# Substitutions in a nanobody against a GNAT family protein

The target, a Micrococcaceae GNAT family protein (possibly one domain of it): MEVLHAATRHVFTSMQQVDRFEGQTREDNIAMRRTFLKCGWVKEAHYREGWPVEGGEPLASVAYAILRRDWETGRTTTFVWEDLVL

The starting nanobody: QVQLQESGGGLEQAGDSLRLSCAASGLTSGISILGWFRQAPGKEREFVAYIIEDSGETYYTNSVKGRFTISRDNAKNTVYLQMNSLKPEDTAVYYCARLELSLVGSRVRPEFYWGQGTQVTVSS

This is the structural model for those sequences.
Amino acid sequence: MEVLHAATRHVFTSMQQVDRFEGQTREDNIAMRRTFLKCGWVKEAHYREGWPVEGGEPLASVAYAILRRDWETGRTTTFVWEDLVL
Amino acid sequence: QVQLQESGGGLEQAGDSLRLSCAASGLTSGISILGWFRQAPGKEREFVAYIIEDSGETYYTNSVKGRFTISRDNAKNTVYLQMNSLKPEDTAVYYCARLELSLVGSRVRPEFYWGQGTQVTVSS
């Protein structure tokens, strides 16, 4: 948590052109996923079988990001997960 | 590919000092946050200290404040952990970590790199 929190602050205070800080982790990396959440990052994607595993079934890759506007305001820019109905 | 190698671990007596080193290879151009973590037997890996490469800002977990000092040698791409006033509770495998920040347009992506660890054992 401490390192990602420090990185997030550094990115947004020192890299003014940057509007989003984004990362991915394997779905079973619970510690990293919790770290993203504790730092205010938002889950944005679940890539089914997106992480190959040597000698086993592939796992999902999960993507998180934090936006500059949300970091500055302390709020979360919302989006709709539900997809179009065909 | 960034690779990290810790060294300097060993067996010490309580109250002694020890200096850990972490050499990096496979460098990238970019901003890095350098850190030390530790894992005692049967426990989760825990944060010890970080240093921000650009600013030199440091931060320490409460249990090591005043006893441990993180520093870096930019010419050698090496980060150090000076551990003074060692306690038996400091016994752990110590891992260095490096968070590399890659800028692509208006986006930044982190990549974490870990060393293999070095054992520190502190006996009374």

The site on the target combined helical residues, including Val3, Ala6, His10 and Met32, with a loop around Asp19 and a strand from Arg20 to Gly23. The nanobody's CDR1, CDR2 and framework lay mainly against the first helix, while CDR3 paired with the strand through backbone hydrogen bonds. Numbering is sequential along each chain, with no antibody scheme.

Every structure here was predicted, and every verdict on binding was computed from those structures rather than measured. Each mutant was made from, and compared with, the best design so far, called the baseline.

## I33L and R107K

This pair was predicted to be harmful. Ile33 in CDR1 had rested on target Val3, Ala6 and Ala7, and Arg107 in CDR3 on target Arg20 and Glu22. Both substitutions were conservative, yet the mutant could not be placed reliably, leaving the cause unclear.

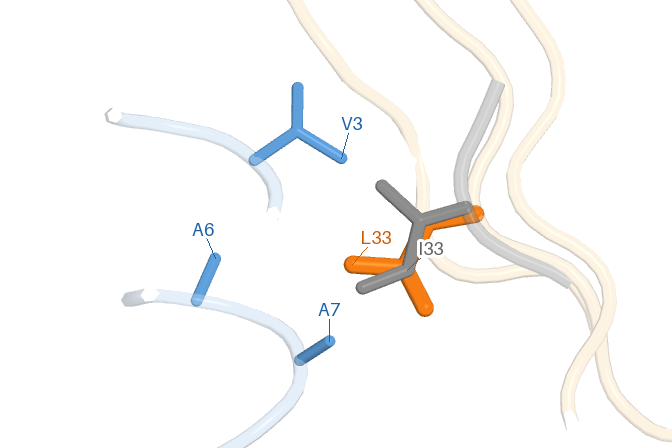
I33L beside target Val3, Ala6 and Ala7, with the old side chain gray, the new one orange and target residues blue. In every panel, a dashed line is a polar contact in that particular model; a bond that most other predictions lack is treated as absent in the text.

## L99H, V108P and R109G

The mutant came out behind in the prediction. Leu99 had touched target Val3, Arg109 had formed a salt bridge with target Glu22, and Val108 had hydrogen-bonded through its backbone to the target strand. Proline lacks an amide hydrogen and could have broken that pairing, but no dependable pose emerged to check.

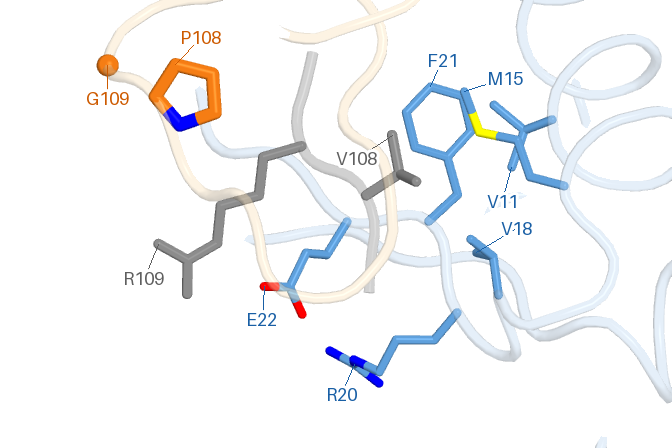
V108P and R109G near target Arg20, Phe21 and Glu22, with the mutant laid onto the baseline pose.

## D54L and L101F

By the model, this mutant was far less likely to bind, and its placement was uncertain. Leucine could not reproduce the hydrogen bond from Asp54 in CDR2 to target His10. Phenylalanine may also have been too bulky where Leu101 had met target Phe21.

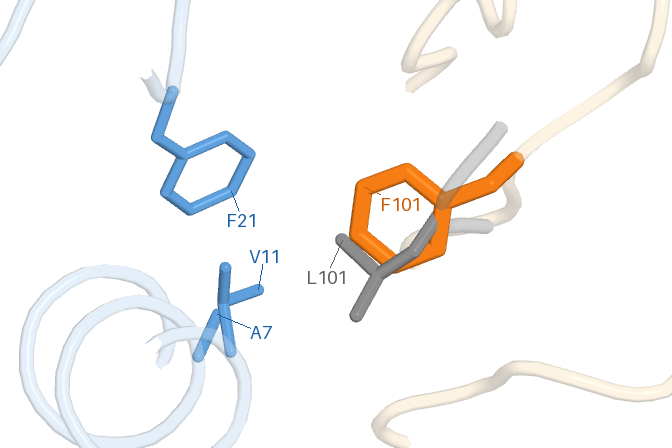
L101F near target Ala7, Val11 and Phe21, with the mutant laid onto the baseline pose.

## Y50F and E57D

These CDR2 substitutions were predicted to be harmless, with no real gain either, so the baseline stayed. Tyr50 had touched target Glu2 and Ala6, whereas Phe50 touched Val3 and Ala6. The shorter Asp57 lost the salt bridge from Glu57 to target Arg9, suggesting that it was dispensable, although contacts also shifted elsewhere.

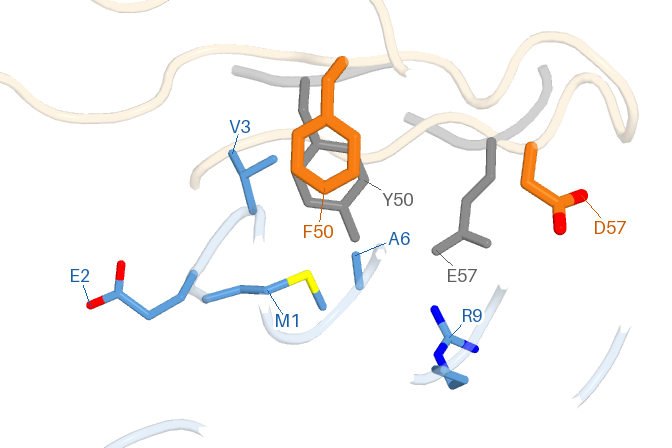
Y50F and E57D with target Glu2, Val3, Ala6 and Arg9.

## D54P and R109W

The prediction put this mutant behind. It removed two side chains with polar partners on the target: Asp54, bonded to His10, and Arg109, paired with Glu22. Proline also restricts a loop's backbone, but with no trustworthy pose, neither substitution could be singled out.

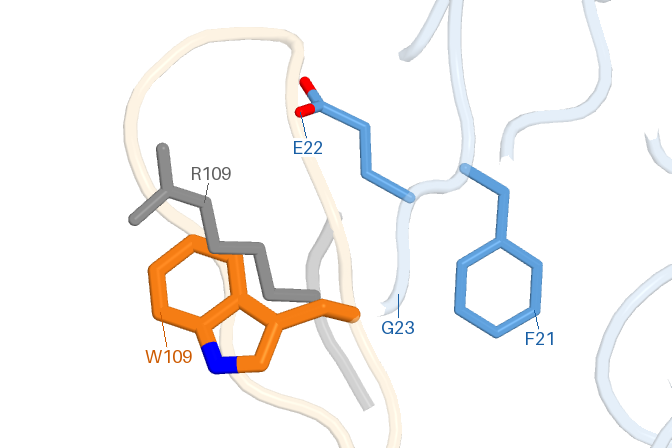
R109W beside target Phe21, Glu22 and Gly23.

## S106Q and R107Q

The two glutamines came out about level in the prediction and were not kept. Ser106 had made backbone hydrogen bonds with target Asp19 and Arg20, while Gln106 only grazed that stretch. Gln107 no longer lay against target Glu22 but gained a hydrogen bond to target Arg20, which may have compensated.

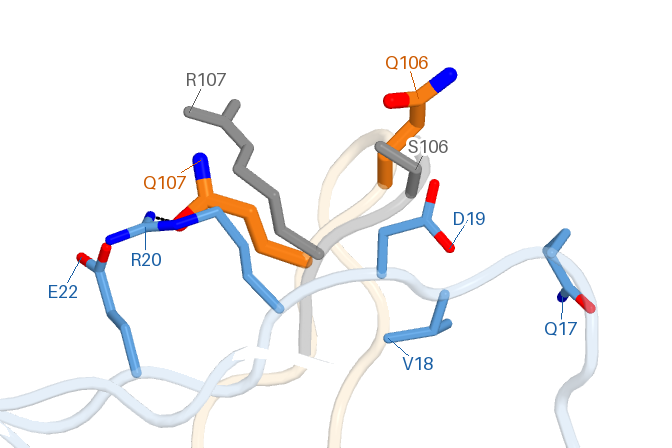
S106Q and R107Q along target Gln17 to Arg20 and Glu22.

## I31A and V108I

Binding became less likely in the model, which found no convincing pose. Alanine shortened the CDR1 side chain that had reached target Met15. Isoleucine added a carbon where Val108 had nestled among target Val11, Val18 and Phe21. Either lost contact or crowding could account for the result.

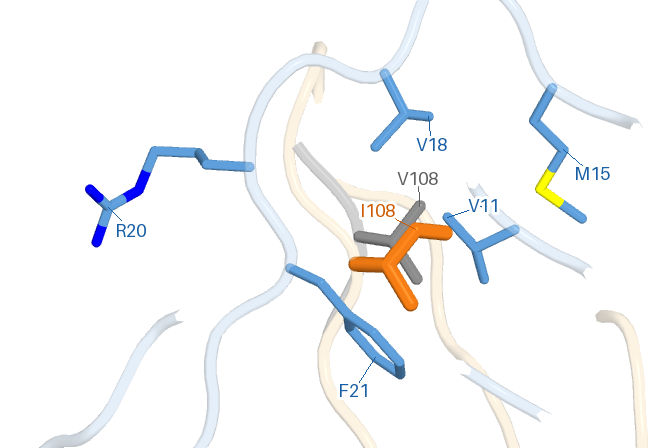
V108I among target Val11, Val18 and Phe21.

## T58I and S106R

This mutant came out far ahead in the prediction and became the baseline. Arg106 kept serine's backbone bonds and added a salt bridge to target Asp19, a hydrogen bond to the backbone of target Gln17, and packing against both. Arg107 also gained a salt bridge to target Glu22. Neither Thr58 nor Ile58 made steady contact, so the long, positive Arg106 was the likelier contributor, though it was not tested alone.

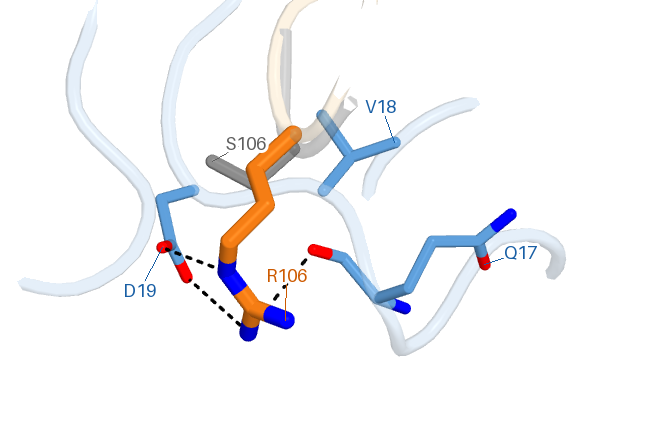
S106R with target Gln17, Val18 and Asp19.

## E57D and P110L

The pair was predicted to be helpful, and both substitutions were carried forward. Pro110 had lain against target Phe21, Gly23 and Trp41. Leu110 kept only the first of these but gained a backbone hydrogen bond with target Glu22, plausibly extending the strand pairing with the amide hydrogen that proline lacks. Asp57 again gave up the salt bridge to target Arg9.

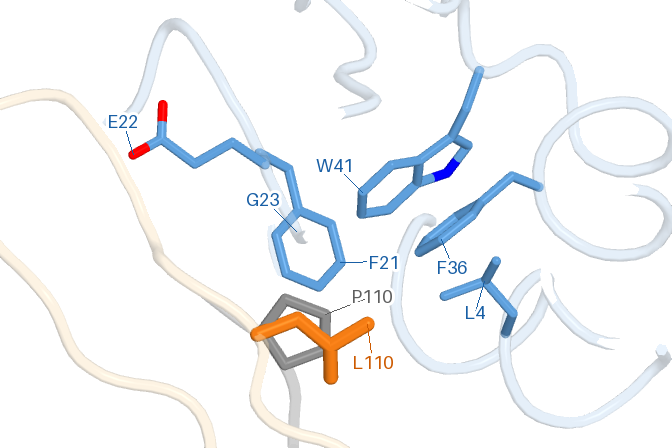
P110L near target Phe21, Glu22, Phe36 and Trp41.

## D54S, L99F and F112Y

Together these were predicted to be harmful. Ser54 still hydrogen-bonded to target His10, though with less packing, and Phe99 touched target Val3 as leucine had. Tyr112 stayed on target Met32 and added hydrogen bonds to target Thr25 and Asn29. The contacts did not readily explain the decline, and extra hydrogen bonds were no guarantee of improvement.

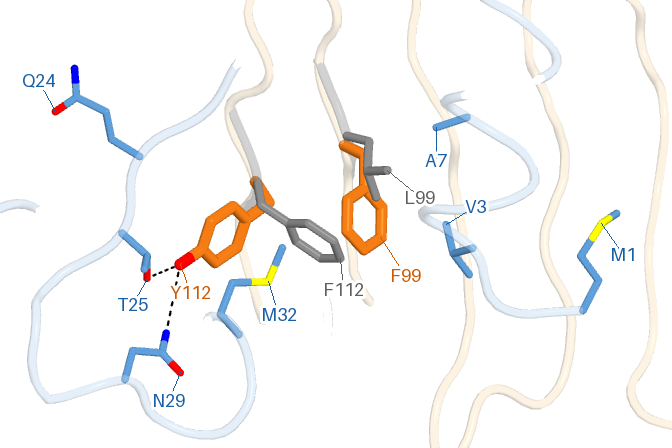
F112Y and L99F with target Val3, Thr25, Asn29 and Met32.

## L110Q and F112I

This mutant fell behind in the prediction. Gln110 retained leucine's contact with target Phe21 and the backbone bond to target Glu22, but its polar amide may have suited the aromatic surroundings poorly. Ile112 only brushed target Met32, where phenylalanine had packed, and the binder's Ile31 and Leu99 lost their contacts with target Met15 and Val3.

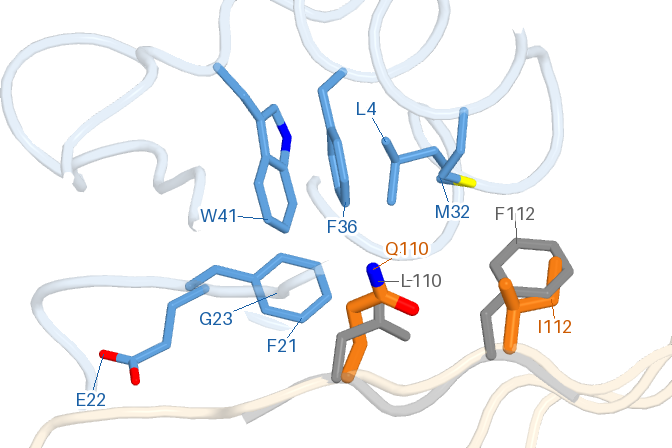
L110Q and F112I near target Phe21, Met32, Phe36 and Trp41.

## Y50W and L103M

The model rated this mutant less likely to bind. Trp50 added target Glu2 to tyrosine's contacts with Val3 and Ala6. Met103 settled against target Met15, Gln17 and Val18, whereas leucine had only skimmed the last two. Both side chains touched more of the target, so the contacts left the outcome unexplained.

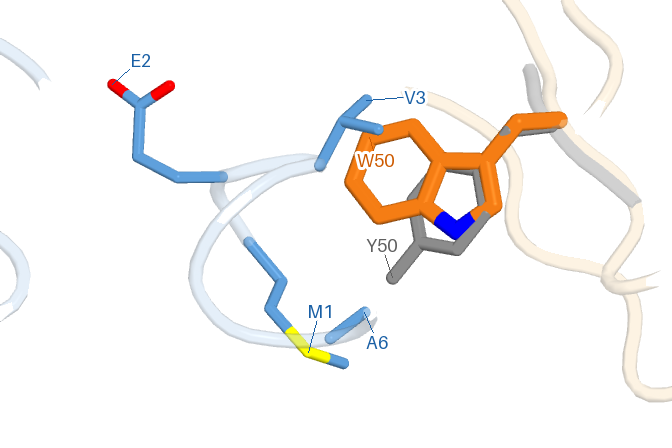
Y50W beside target Glu2, Val3 and Ala6.

## L34T, R109V and F112I

These three came out ahead in the prediction and formed the next baseline. Position 34 in CDR1 made no steady contact before or after. Val109 lay against target Glu22, as did Arg109, which by then had no salt bridge to lose. Valine favors strand conformations and may have steadied CDR3. Ile112 replaced phenylalanine on target Met32, and Leu110 now reached target Phe36. The credit could not be divided among the three.

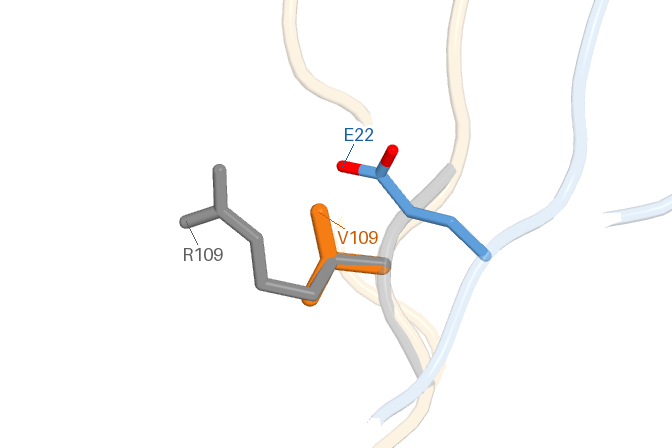
R109V beside target Glu22.

## R106L and L110Y

This pair was predicted to be very harmful. Leu106 kept the backbone bond to target Asp19 and touched target Gln17, but lost arginine's salt bridge. Tyr110 added target Glu22 and Gly23 to leucine's packing partners, Phe21, Phe36 and Trp41. Meanwhile Leu99 came off target Val3 and Ile112 off target Met32, so the larger ring may have displaced its neighbors.

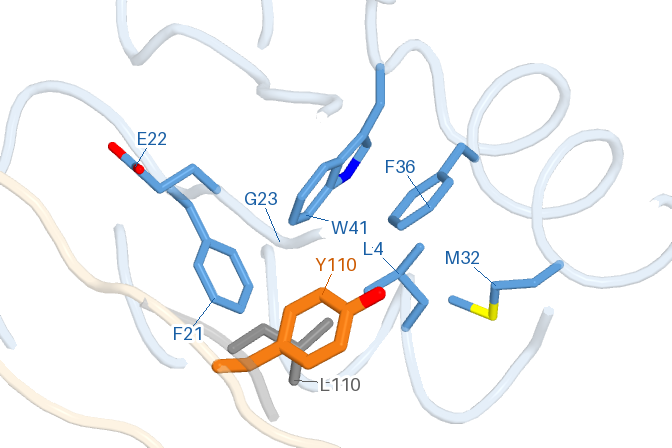
L110Y among target Phe21, Glu22, Gly23, Phe36 and Trp41.

## S55D, L110P and I112F

The prediction placed this mutant far behind. Restoring Pro110 removed the backbone bond to target Glu22 and the contacts with target Phe36 and Trp41, a plausible cause given the earlier gain with leucine. Phe112 touched target Leu4 as well as Met32, while Asp55, like serine, hardly reached target His10.

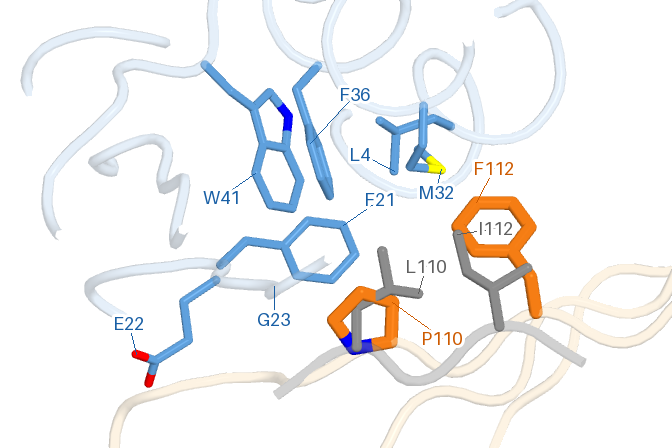
L110P and I112F near target Leu4, Glu22, Met32, Phe36 and Trp41.

## R107F and L110V

Binding was less likely for this mutant, by the model. Phe107 stayed against target Arg20 but lost arginine's packing and salt bridge with target Glu22. Val110 preserved the backbone bond and the contact with target Phe21, yet seemed too short to reach target Phe36 and Trp41. Either loss could have mattered.

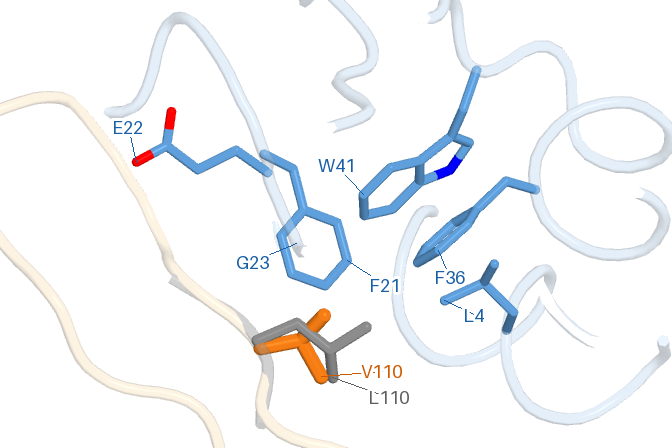
L110V with target Phe21, Glu22, Phe36 and Trp41.

## R107Q and I112F

This combination was predicted to be harmful. Gln107 traded the salt bridge with target Glu22 for a hydrogen bond to target Arg20, and Phe112 touched target Met32 as isoleucine had. R107Q had been tolerated alongside S106Q, but Arg107 then had no salt bridge to give up, which may explain the difference.

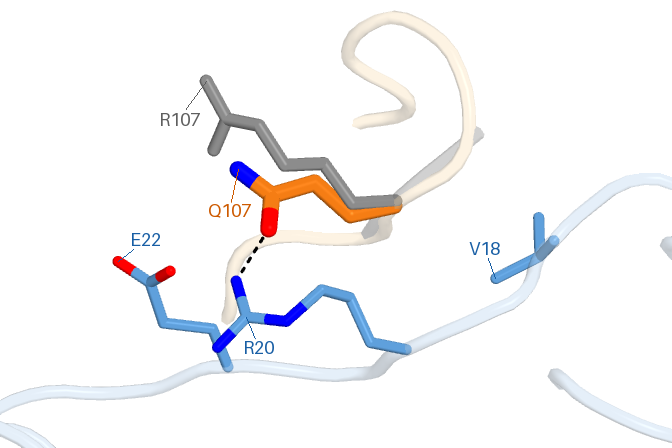
R107Q near target Val18, Arg20 and Glu22.

## R106G and V108E

The mutant came out far behind in the prediction. Gly106 lost both the salt bridge and the backbone bond to target Asp19. Glu108 left valine's hydrophobic seat among target Val11, Val18 and Phe21, and its backbone bonded to target Gln24 instead of Arg20 and Glu22. The whole pose shifted, perhaps because burying a charge in that seat was too costly.

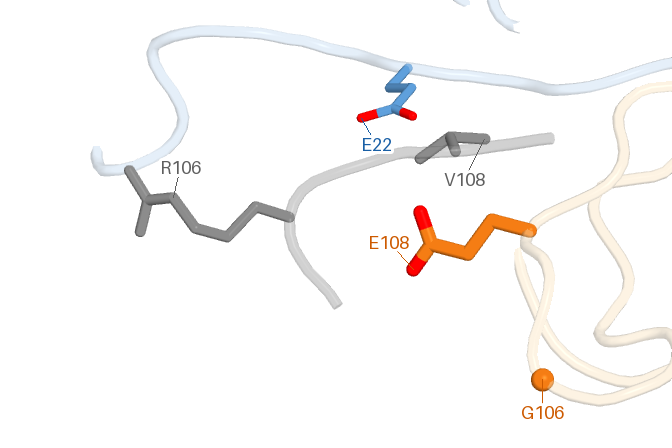
V108E and R106G near target Glu22, with the baseline binder laid onto the new pose.

## The overall best design

The best design carried L34T, E57D, T58I, S106R, R109V, P110L and F112I. By the model, it was far more likely to bind than the starting nanobody, and its interface was predicted with confidence.

Its sequence: QVQLQESGGGLEQAGDSLRLSCAASGLTSGISITGWFRQAPGKEREFVAYIIEDSGDIYYTNSVKGRFTISRDNAKNTVYLQMNSLKPEDTAVYYCARLELSLVGRRVVLEIYWGQGTQVTVSS

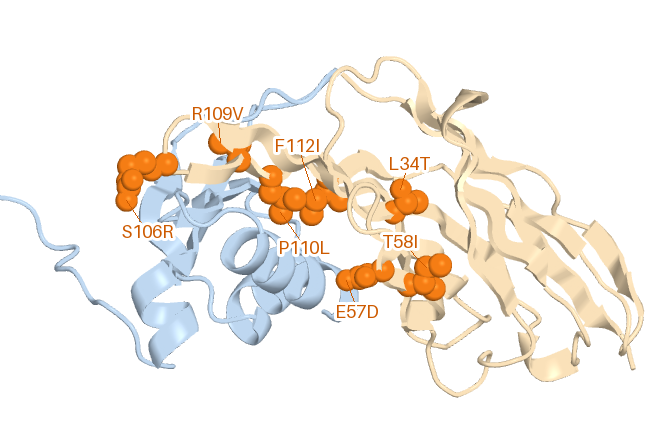
The final complex, with the target pale blue, the binder pale orange and side chains that differ from the start as orange spheres.

## What the predictions favored

Substitutions always came in groups, so these preferences were inferences. Above all, the predictions favored a CDR3 that paired with the target's backbone from Asp19 to Glu22, through binder positions 106, 108 and 110. Arginines at 106 and 107 suited the target's acidic Asp19 and Glu22, while valine sufficed at 109.

Hydrophobic fit appeared to depend on size. Val108 suited the patch formed by target Val11, Val18 and Phe21, and Leu110 spanned target Phe21, Phe36 and Trp41. Mutants with shorter, bulkier or polar replacements for Leu110 all fell behind.

Across the helices, the best design kept Ile33, Phe37, Phe47, Tyr50 and Leu99 around target Val3, Ile112 on target Met32, and Asp54 hydrogen-bonded to target His10. The salt bridge to target Arg9 appeared optional.

The predictions argued against proline at 108 or 110, a charge at 108, giving up either arginine's salt bridge, and enlarging side chains merely to touch more of the target.